# Swapping residues in an antibody against a bacterial DUF6306 protein

The target is a bacterial DUF6306 domain-containing protein, and the binder is an antibody Fv. All structures and binding effects here are computed, not measured.

Target sequence: MIRMSDENVARLNELLMAERAGVEVGAALKKNVPKGFFRNHLTKIEADEAVSCAVLERGVRALGGVPVAGQNDFAEKVMALPTLVERLDLLARGQAWVVKRIDVLLAEPLAEETMSELQEMRKEHVENIDWCNEQVAELRAEG

Starting design: VH: QVQLVQSGAEVKKPGASVKVSCKASGYTFTNQNIVWVRQAPGQGLEWMGDLDPEEGEKFYSENFKGRVTMTRDTSTSTVYMELSSLRSEDTAVYYCARLPFSMPGFDHWGQGTLVTVSS VL: DIQMTQSPSSLSASVGDRVTITCQASQDIDKKLSWYQQKPGKAPKLLIYYADDLHDGVPSRFSGSGSGQDYTLTISSLQPEDFATYYCLQVDDDAETFGQGTKLEIK

Numbering runs sequentially along each chain. Binder residues are labelled heavy or light; all others are the target's.

The starting design sits over the target's Val33–Gly36 loop and its flanking helices. Heavy Asp50 and light Glu96 form salt bridges with Lys35, while heavy Asn33 hydrogen-bonds to its backbone. CDR-H2 rests on Gly36 and Phe37, CDR-H3 covers Pro34, Phe37, Phe38 and Leu139, and CDR-H1 reaches Glu138 and Glu142. The light chain also meets Lys31, Asn32 and Arg39.

Each trial modifies the incumbent, the best design so far, and is compared with it.

## Trial 1

Heavy N33D + D52N + P104G would impair recognition of the target. True?

Prediction: True, recognition would be impaired.

In the incumbent, heavy Asn33 and Asp52 hydrogen-bond to the backbones of Lys35 and Phe37, and heavy Pro104 grazes Asn32 and Pro34. The variant has no reliable pose. Disturbed backbone bonds or a looser CDR-H3 could be responsible, but no swap can be singled out.

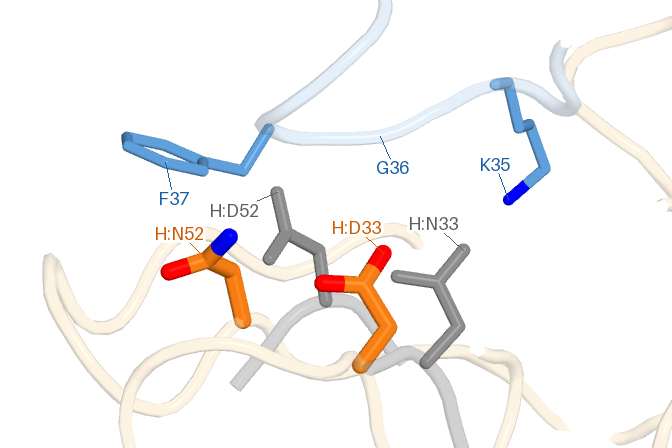
Heavy N33D + D52N near Lys35, Gly36 and Phe37, with old side chains gray, new ones orange and target residues blue. The close-ups each come from a single predicted structure, whose polar contacts are dashed; the text goes by what most predictions agree on, which may be fewer bonds.

## Trial 2

Is heavy Q32H an upgrade over the incumbent for binding?

Prediction: Yes, it's an upgrade.

This CDR-H1 position hydrogen-bonds to Glu142 as either glutamine or histidine, and heavy Asp52 stops packing against Phe37. The contacts don't explain the gain, though the stiffer ring may hold its donor more steadily. The swap is kept.

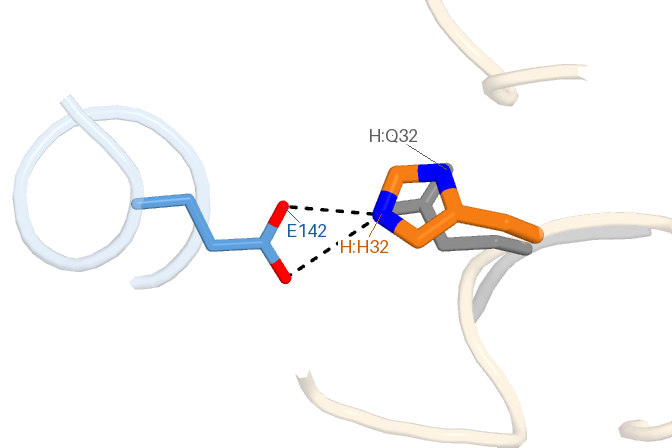
Heavy Q32H beside Glu142.

## Trial 3

Is the effect of heavy F101V + P104M on affinity enhancing, neutral or detrimental?

Prediction: Strongly enhancing.

In CDR-H3, heavy Val101 keeps the phenylalanine's contacts with Phe38 and Leu139, trading Phe37 for Leu84. Heavy Met104 lies along Asn32, Val33 and Pro34, a stretch the proline hardly reached. CDR-H1 also engages Glu142 more closely, and heavy Asp52 returns to Phe37. A better nonpolar fit is the likely reason. Both swaps carry forward and share the credit.

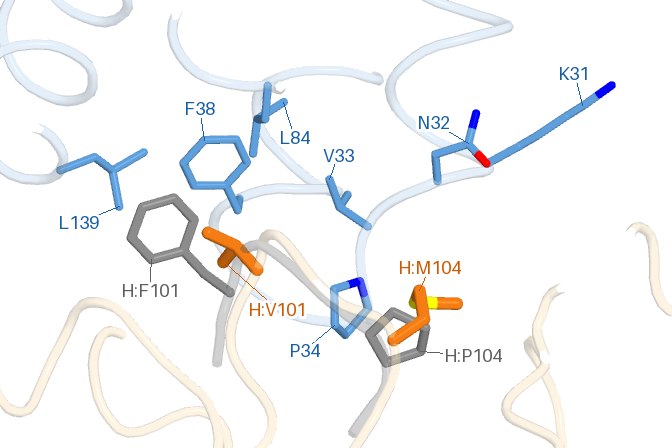
Heavy F101V + P104M among Asn32, Val33, Pro34, Phe38, Leu84 and Leu139.

## Trial 4

Does heavy N33Y damage the interface?

Prediction: Yes, binding likely suffers severely.

Heavy Asn33 in CDR-H1 bonds to the Lys35 backbone. Tyrosine instead bonds to the backbones of Pro34 and Phe37 and presses against that whole stretch. Meanwhile heavy Val101 leaves Leu84 and Leu139 for Phe37. Despite its added contacts, the bulky ring seems to push the interface out of register. Asparagine stays.

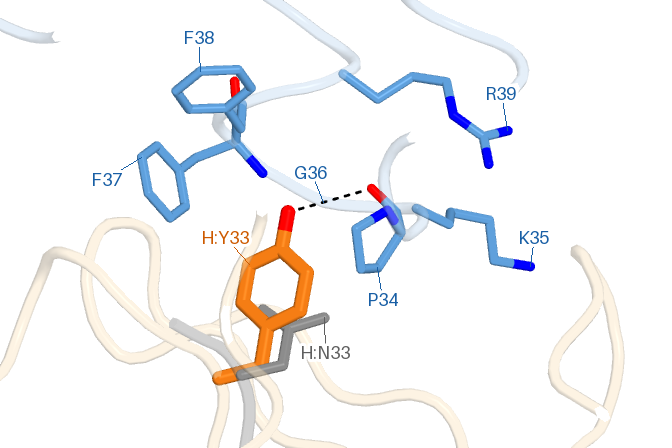
Heavy N33Y against the target's Pro34–Arg39 stretch.

## Trial 5

Would heavy N31L + S102E make the binder hold the target any differently?

Prediction: Yes, more strongly.

Heavy Leu31 gives up the asparagine's hydrogen bond to Glu142 and nestles against Phe38, Glu138, Leu139 and Glu142. Heavy Glu102 rests on Leu84, which serine only brushed, although its charge comes near Glu142. The new packing plausibly outweighs that repulsion and the lost contacts of heavy Val101 with Leu139 and heavy Met104 with Asn32. Both swaps are kept.

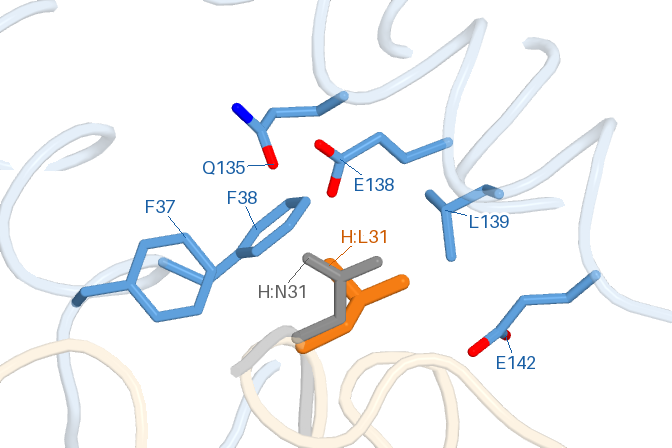
Heavy N31L near Phe38, Glu138, Leu139 and Glu142.

## Trial 6

Light A95S would impair recognition of the target. True?

Prediction: Not true; recognition stays steady.

This CDR-L3 alanine only skims Lys35, and serine makes no lasting contact, so its hydroxyl apparently has nothing to bind on the target. The incumbent stands.

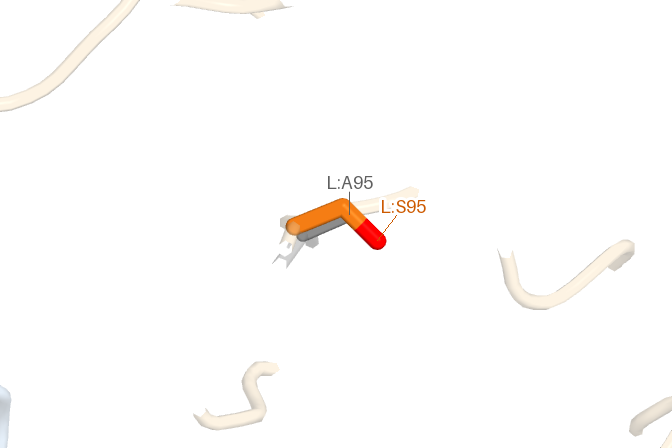
Light A95S, with no target residue close enough to draw.

## Trial 7

Is heavy P100V + light Y50R an upgrade for binding?

Prediction: No, it's a sideways move.

Heavy Pro100's faint contact with Pro34 disappears, as does light Tyr50's hydrogen bond to the Asn32 backbone. Neither replacement engages the target steadily. Heavy Val101 picks up Pro34 and heavy Met104 regains Asn32, perhaps compensating. Neither swap is kept.

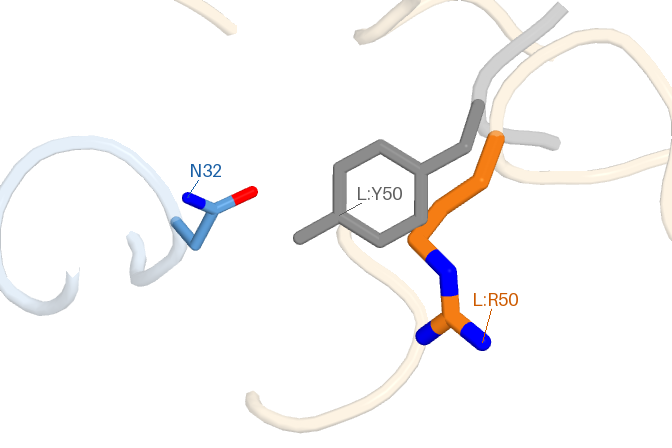
Light Y50R near Asn32.

## Trial 8

How would you classify heavy N33Y + light K32E + light D93Y for affinity: enhancing, neutral or detrimental?

Prediction: Strongly detrimental.

No dependable pose emerges. In the incumbent, heavy Asn33 and light Asp93 bond to the Lys35 backbone, light Asp93 also pairs with Arg39, and light Lys32 bonds to the Lys31 backbone. Heavy N33Y was very costly alone and may suffice to explain this, leaving the light swaps' share unknown. All are discarded.

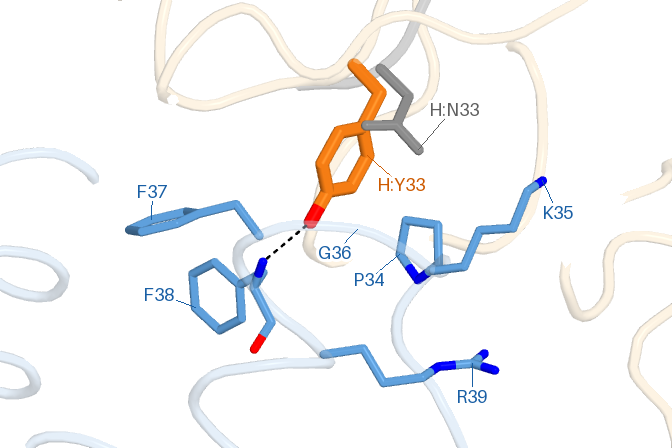
Heavy N33Y beside Pro34, Lys35, Gly36 and Phe37.

## Trial 9

Does light K32Y + Y50H damage the interface?

Prediction: No, binding likely holds.

Light Tyr32 in CDR-L1 preserves the bond to the Lys31 backbone and adds one to Asn32, while light His50 in CDR-L2 loses the tyrosine's bond to the Asn32 backbone. Heavy-chain contacts also come and go, and the changes appear to cancel. The incumbent remains.

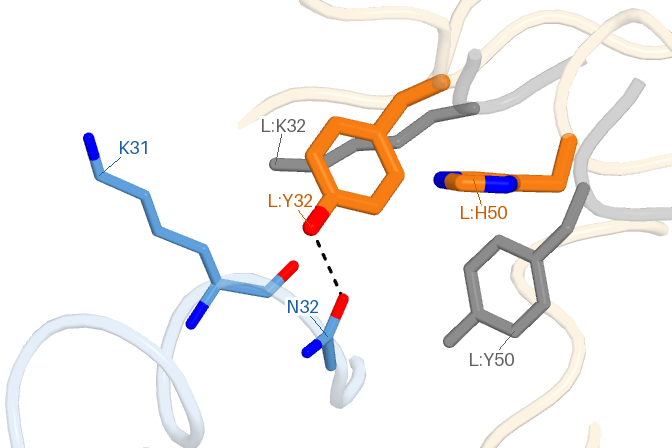
Light K32Y + Y50H beside Lys31 and Asn32.

## Trial 10

Would heavy E54K + heavy G105A + light D92S change how the binder holds the target?

Prediction: Yes, it would bind more strongly.

Heavy Lys54 lies against Phe37 as glutamate did, and neither heavy Ala105 nor light Ser92 makes steady contact. Elsewhere, heavy Asp50 regains its Lys35 salt bridge, and heavy Glu102 packs against Thr83 and bonds to the Leu84 backbone. Some contacts with Lys31, Val33 and Asn40 lapse.

The benefit seems indirect, perhaps from less crowded negative charge or a stiffer CDR-H3. All three swaps carry forward, their separate effects unresolved.

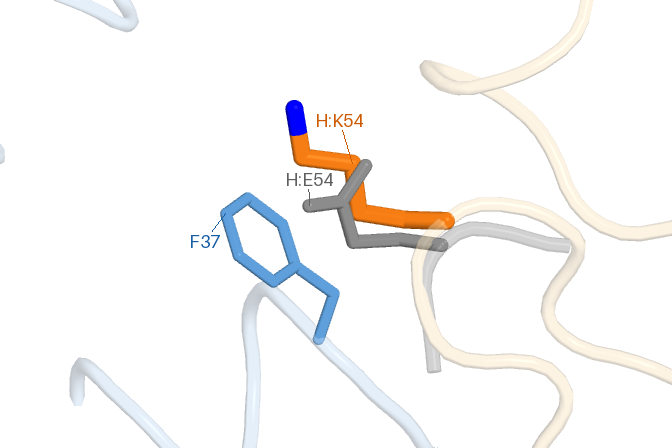
Heavy E54K beside Phe37.

## Trial 11

Light E96D would impair recognition of the target. True?

Prediction: Not true; recognition is essentially unchanged.

The shorter CDR-L3 acid still forms a salt bridge with Lys35, whose flexible side chain can presumably accommodate either length. Glutamate stays.

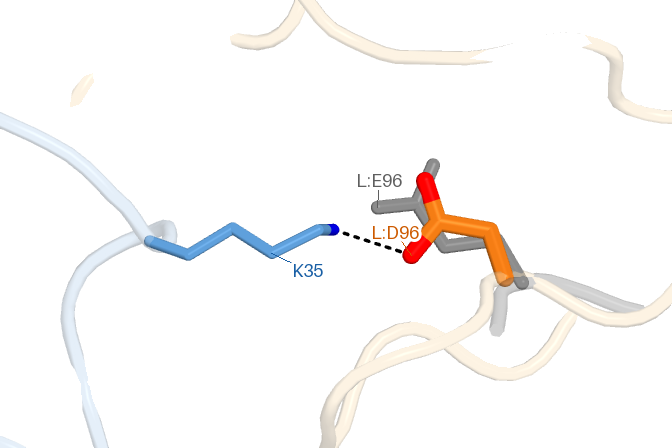
Light E96D beside Lys35.

## Trial 12

Does heavy E57Q upgrade binding over the incumbent?

Prediction: No, the two are about level.

Acid and amide both hydrogen-bond to Asn40 from CDR-H2, suggesting that this contact needs no charge. The swap is not adopted.

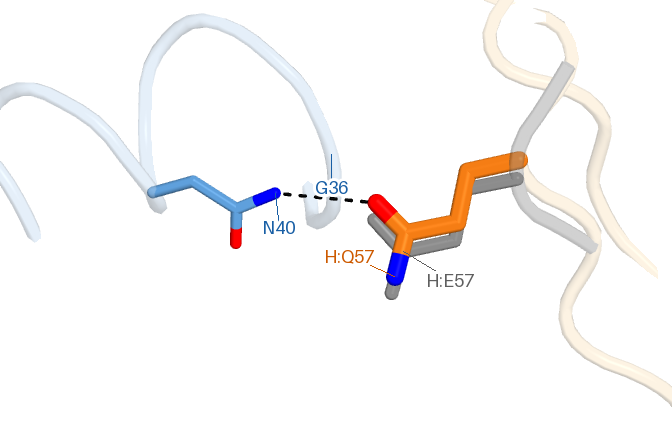
Heavy E57Q near Gly36 and Asn40.

## Trial 13

Is heavy D52N + F59D enhancing, neutral or detrimental for affinity?

Prediction: Neutral.

In CDR-H2, heavy Asn52 still packs against Gly36 and Phe37 but loses the Phe37 backbone bond, which heavy Glu57 takes up. Heavy Asp59 gives up the phenylalanine's Gly36 contact and adds a salt bridge to Lys35. These exchanges seem to balance, and neither swap is kept. Tolerance of D52N here hints that it was not the main problem in trial 1.

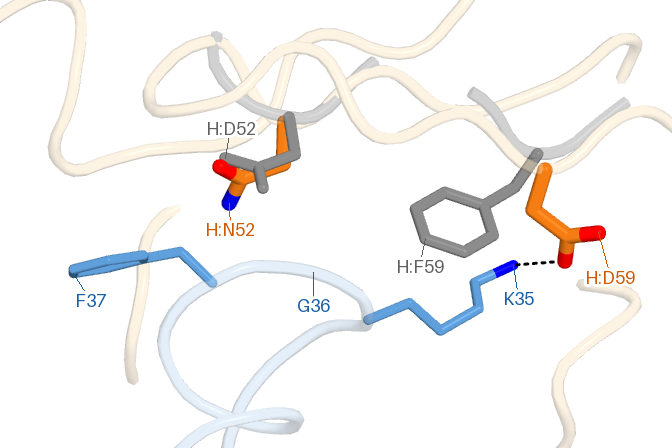
Heavy D52N + F59D around Lys35, Gly36 and Phe37.

## Trial 14

Would heavy D50T + light Y50P harm the interface?

Prediction: No, binding is likely maintained.

Heavy Thr50 forfeits the salt bridge with Lys35, light Pro50 loses a marginal contact with Asn32, and packing at Asn32 and Thr83 thins. The contacts don't explain the tolerance, although light Glu96 may be partner enough for Lys35. The incumbent stands.

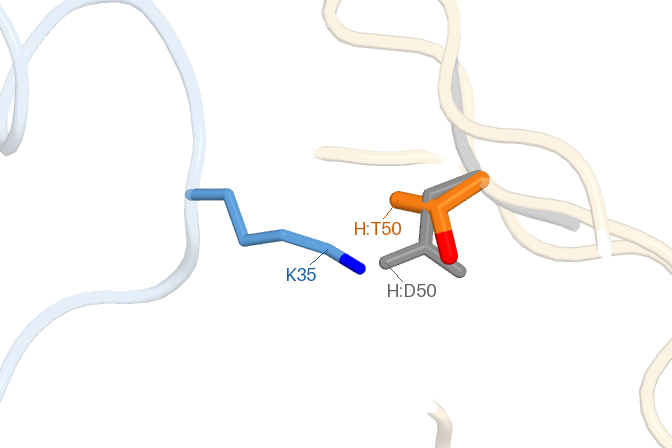
Heavy D50T near Lys35.

## Trial 15

Would heavy L31H leave the binder binding any differently?

Prediction: Yes, more weakly.

Histidine still rests on Glu138 and Leu139 and hydrogen-bonds to Glu142, but loses leucine's packing against Phe38 and Glu142. It resembles the earlier asparagine in offering a polar bond where nonpolar packing appears more valuable. Leucine stays.

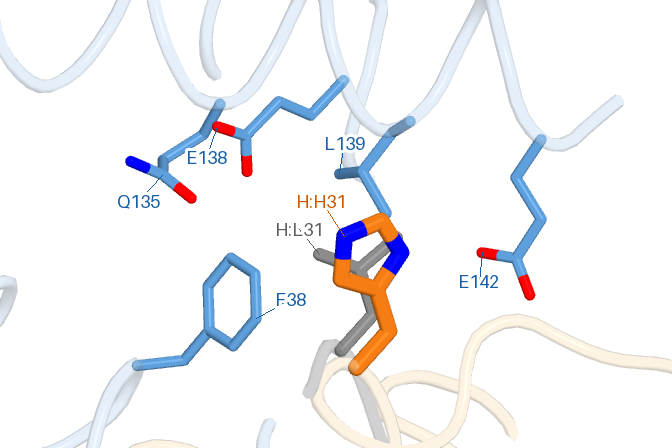
Heavy L31H among Phe38, Glu138, Leu139 and Glu142.

## Trial 16

Light K32R would impair recognition of the target. True?

Prediction: Not true; recognition holds steady.

Like lysine, arginine lies against Lys31 and bonds to Asn32. It adds a bond to the Lys31 backbone but no longer packs against Asn32, apparently an even trade. Lysine stays.

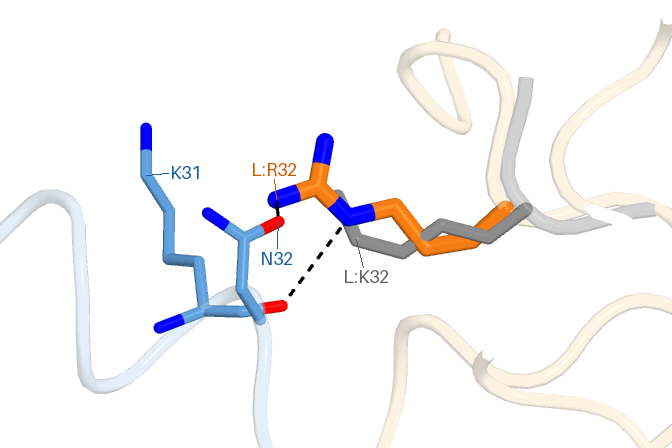
Light K32R beside Lys31 and Asn32.

## Trial 17

Is heavy Y27I an upgrade for binding?

Prediction: No, it's a downgrade.

Both residues only graze Glu142, and heavy Thr28 even gains a hydrogen bond to it, so the contacts don't explain the loss. The aromatic ring may support the shape of CDR-H1. Tyrosine stays.

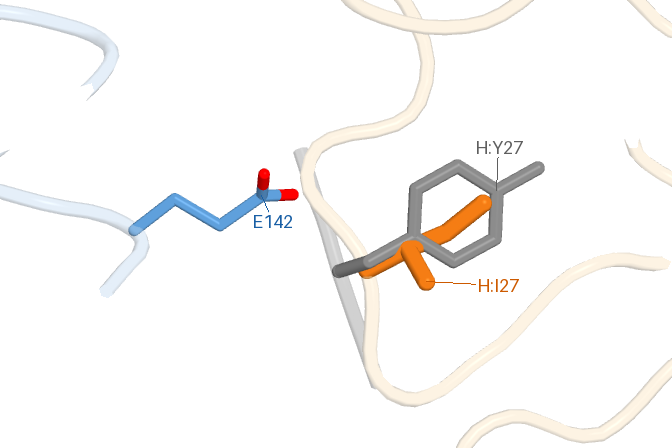
Heavy Y27I near Glu142.

## The best design

The trial 10 design is best overall, with a confidently modelled interface and far better predicted binding than the start. It carries heavy N31L + Q32H + E54K + F101V + S102E + P104M + G105A and light D92S.

Final design: VH: QVQLVQSGAEVKKPGASVKVSCKASGYTFTLHNIVWVRQAPGQGLEWMGDLDPKEGEKFYSENFKGRVTMTRDTSTSTVYMELSSLRSEDTAVYYCARLPVEMMAFDHWGQGTLVTVSS VL: DIQMTQSPSSLSASVGDRVTITCQASQDIDKKLSWYQQKPGKAPKLLIYYADDLHDGVPSRFSGSGSGQDYTLTISSLQPEDFATYYCLQVSDDAETFGQGTKLEIK

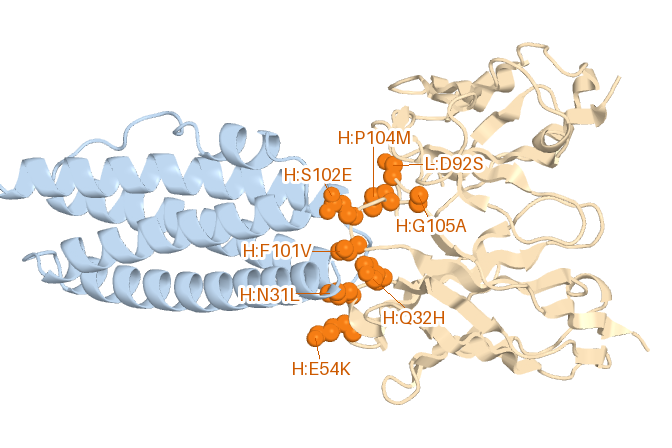
The final complex, with the target pale blue, the binder pale orange and side chains that differ from the start as orange spheres.

## What this target wants

The predictions favor aliphatic side chains on the target's nonpolar patches: heavy Leu31 against Phe38 and Leu139, heavy Val101 against Phe38 and Leu84, and heavy Met104 along Asn32–Pro34. Heavy Glu102 extends the contact to Thr83 and Leu84. These arrived in pairs, so their individual contributions are uncertain.

They also favor histidine at heavy 32 for Glu142 and compact asparagine at heavy 33 for the Lys35 backbone. Lys35 keeps an acidic partner at light 96, where either length serves, while CDR-H2 covers Gly36 and Phe37. Light 32, 50 and 95 and heavy 57 tolerate several changes without predicted gain.

The predictions argue against bulk at heavy 33, a polar replacement for heavy Leu31, and replacing heavy Tyr27's ring with isoleucine. An extra hydrogen bond or salt bridge does not by itself promise better computed binding.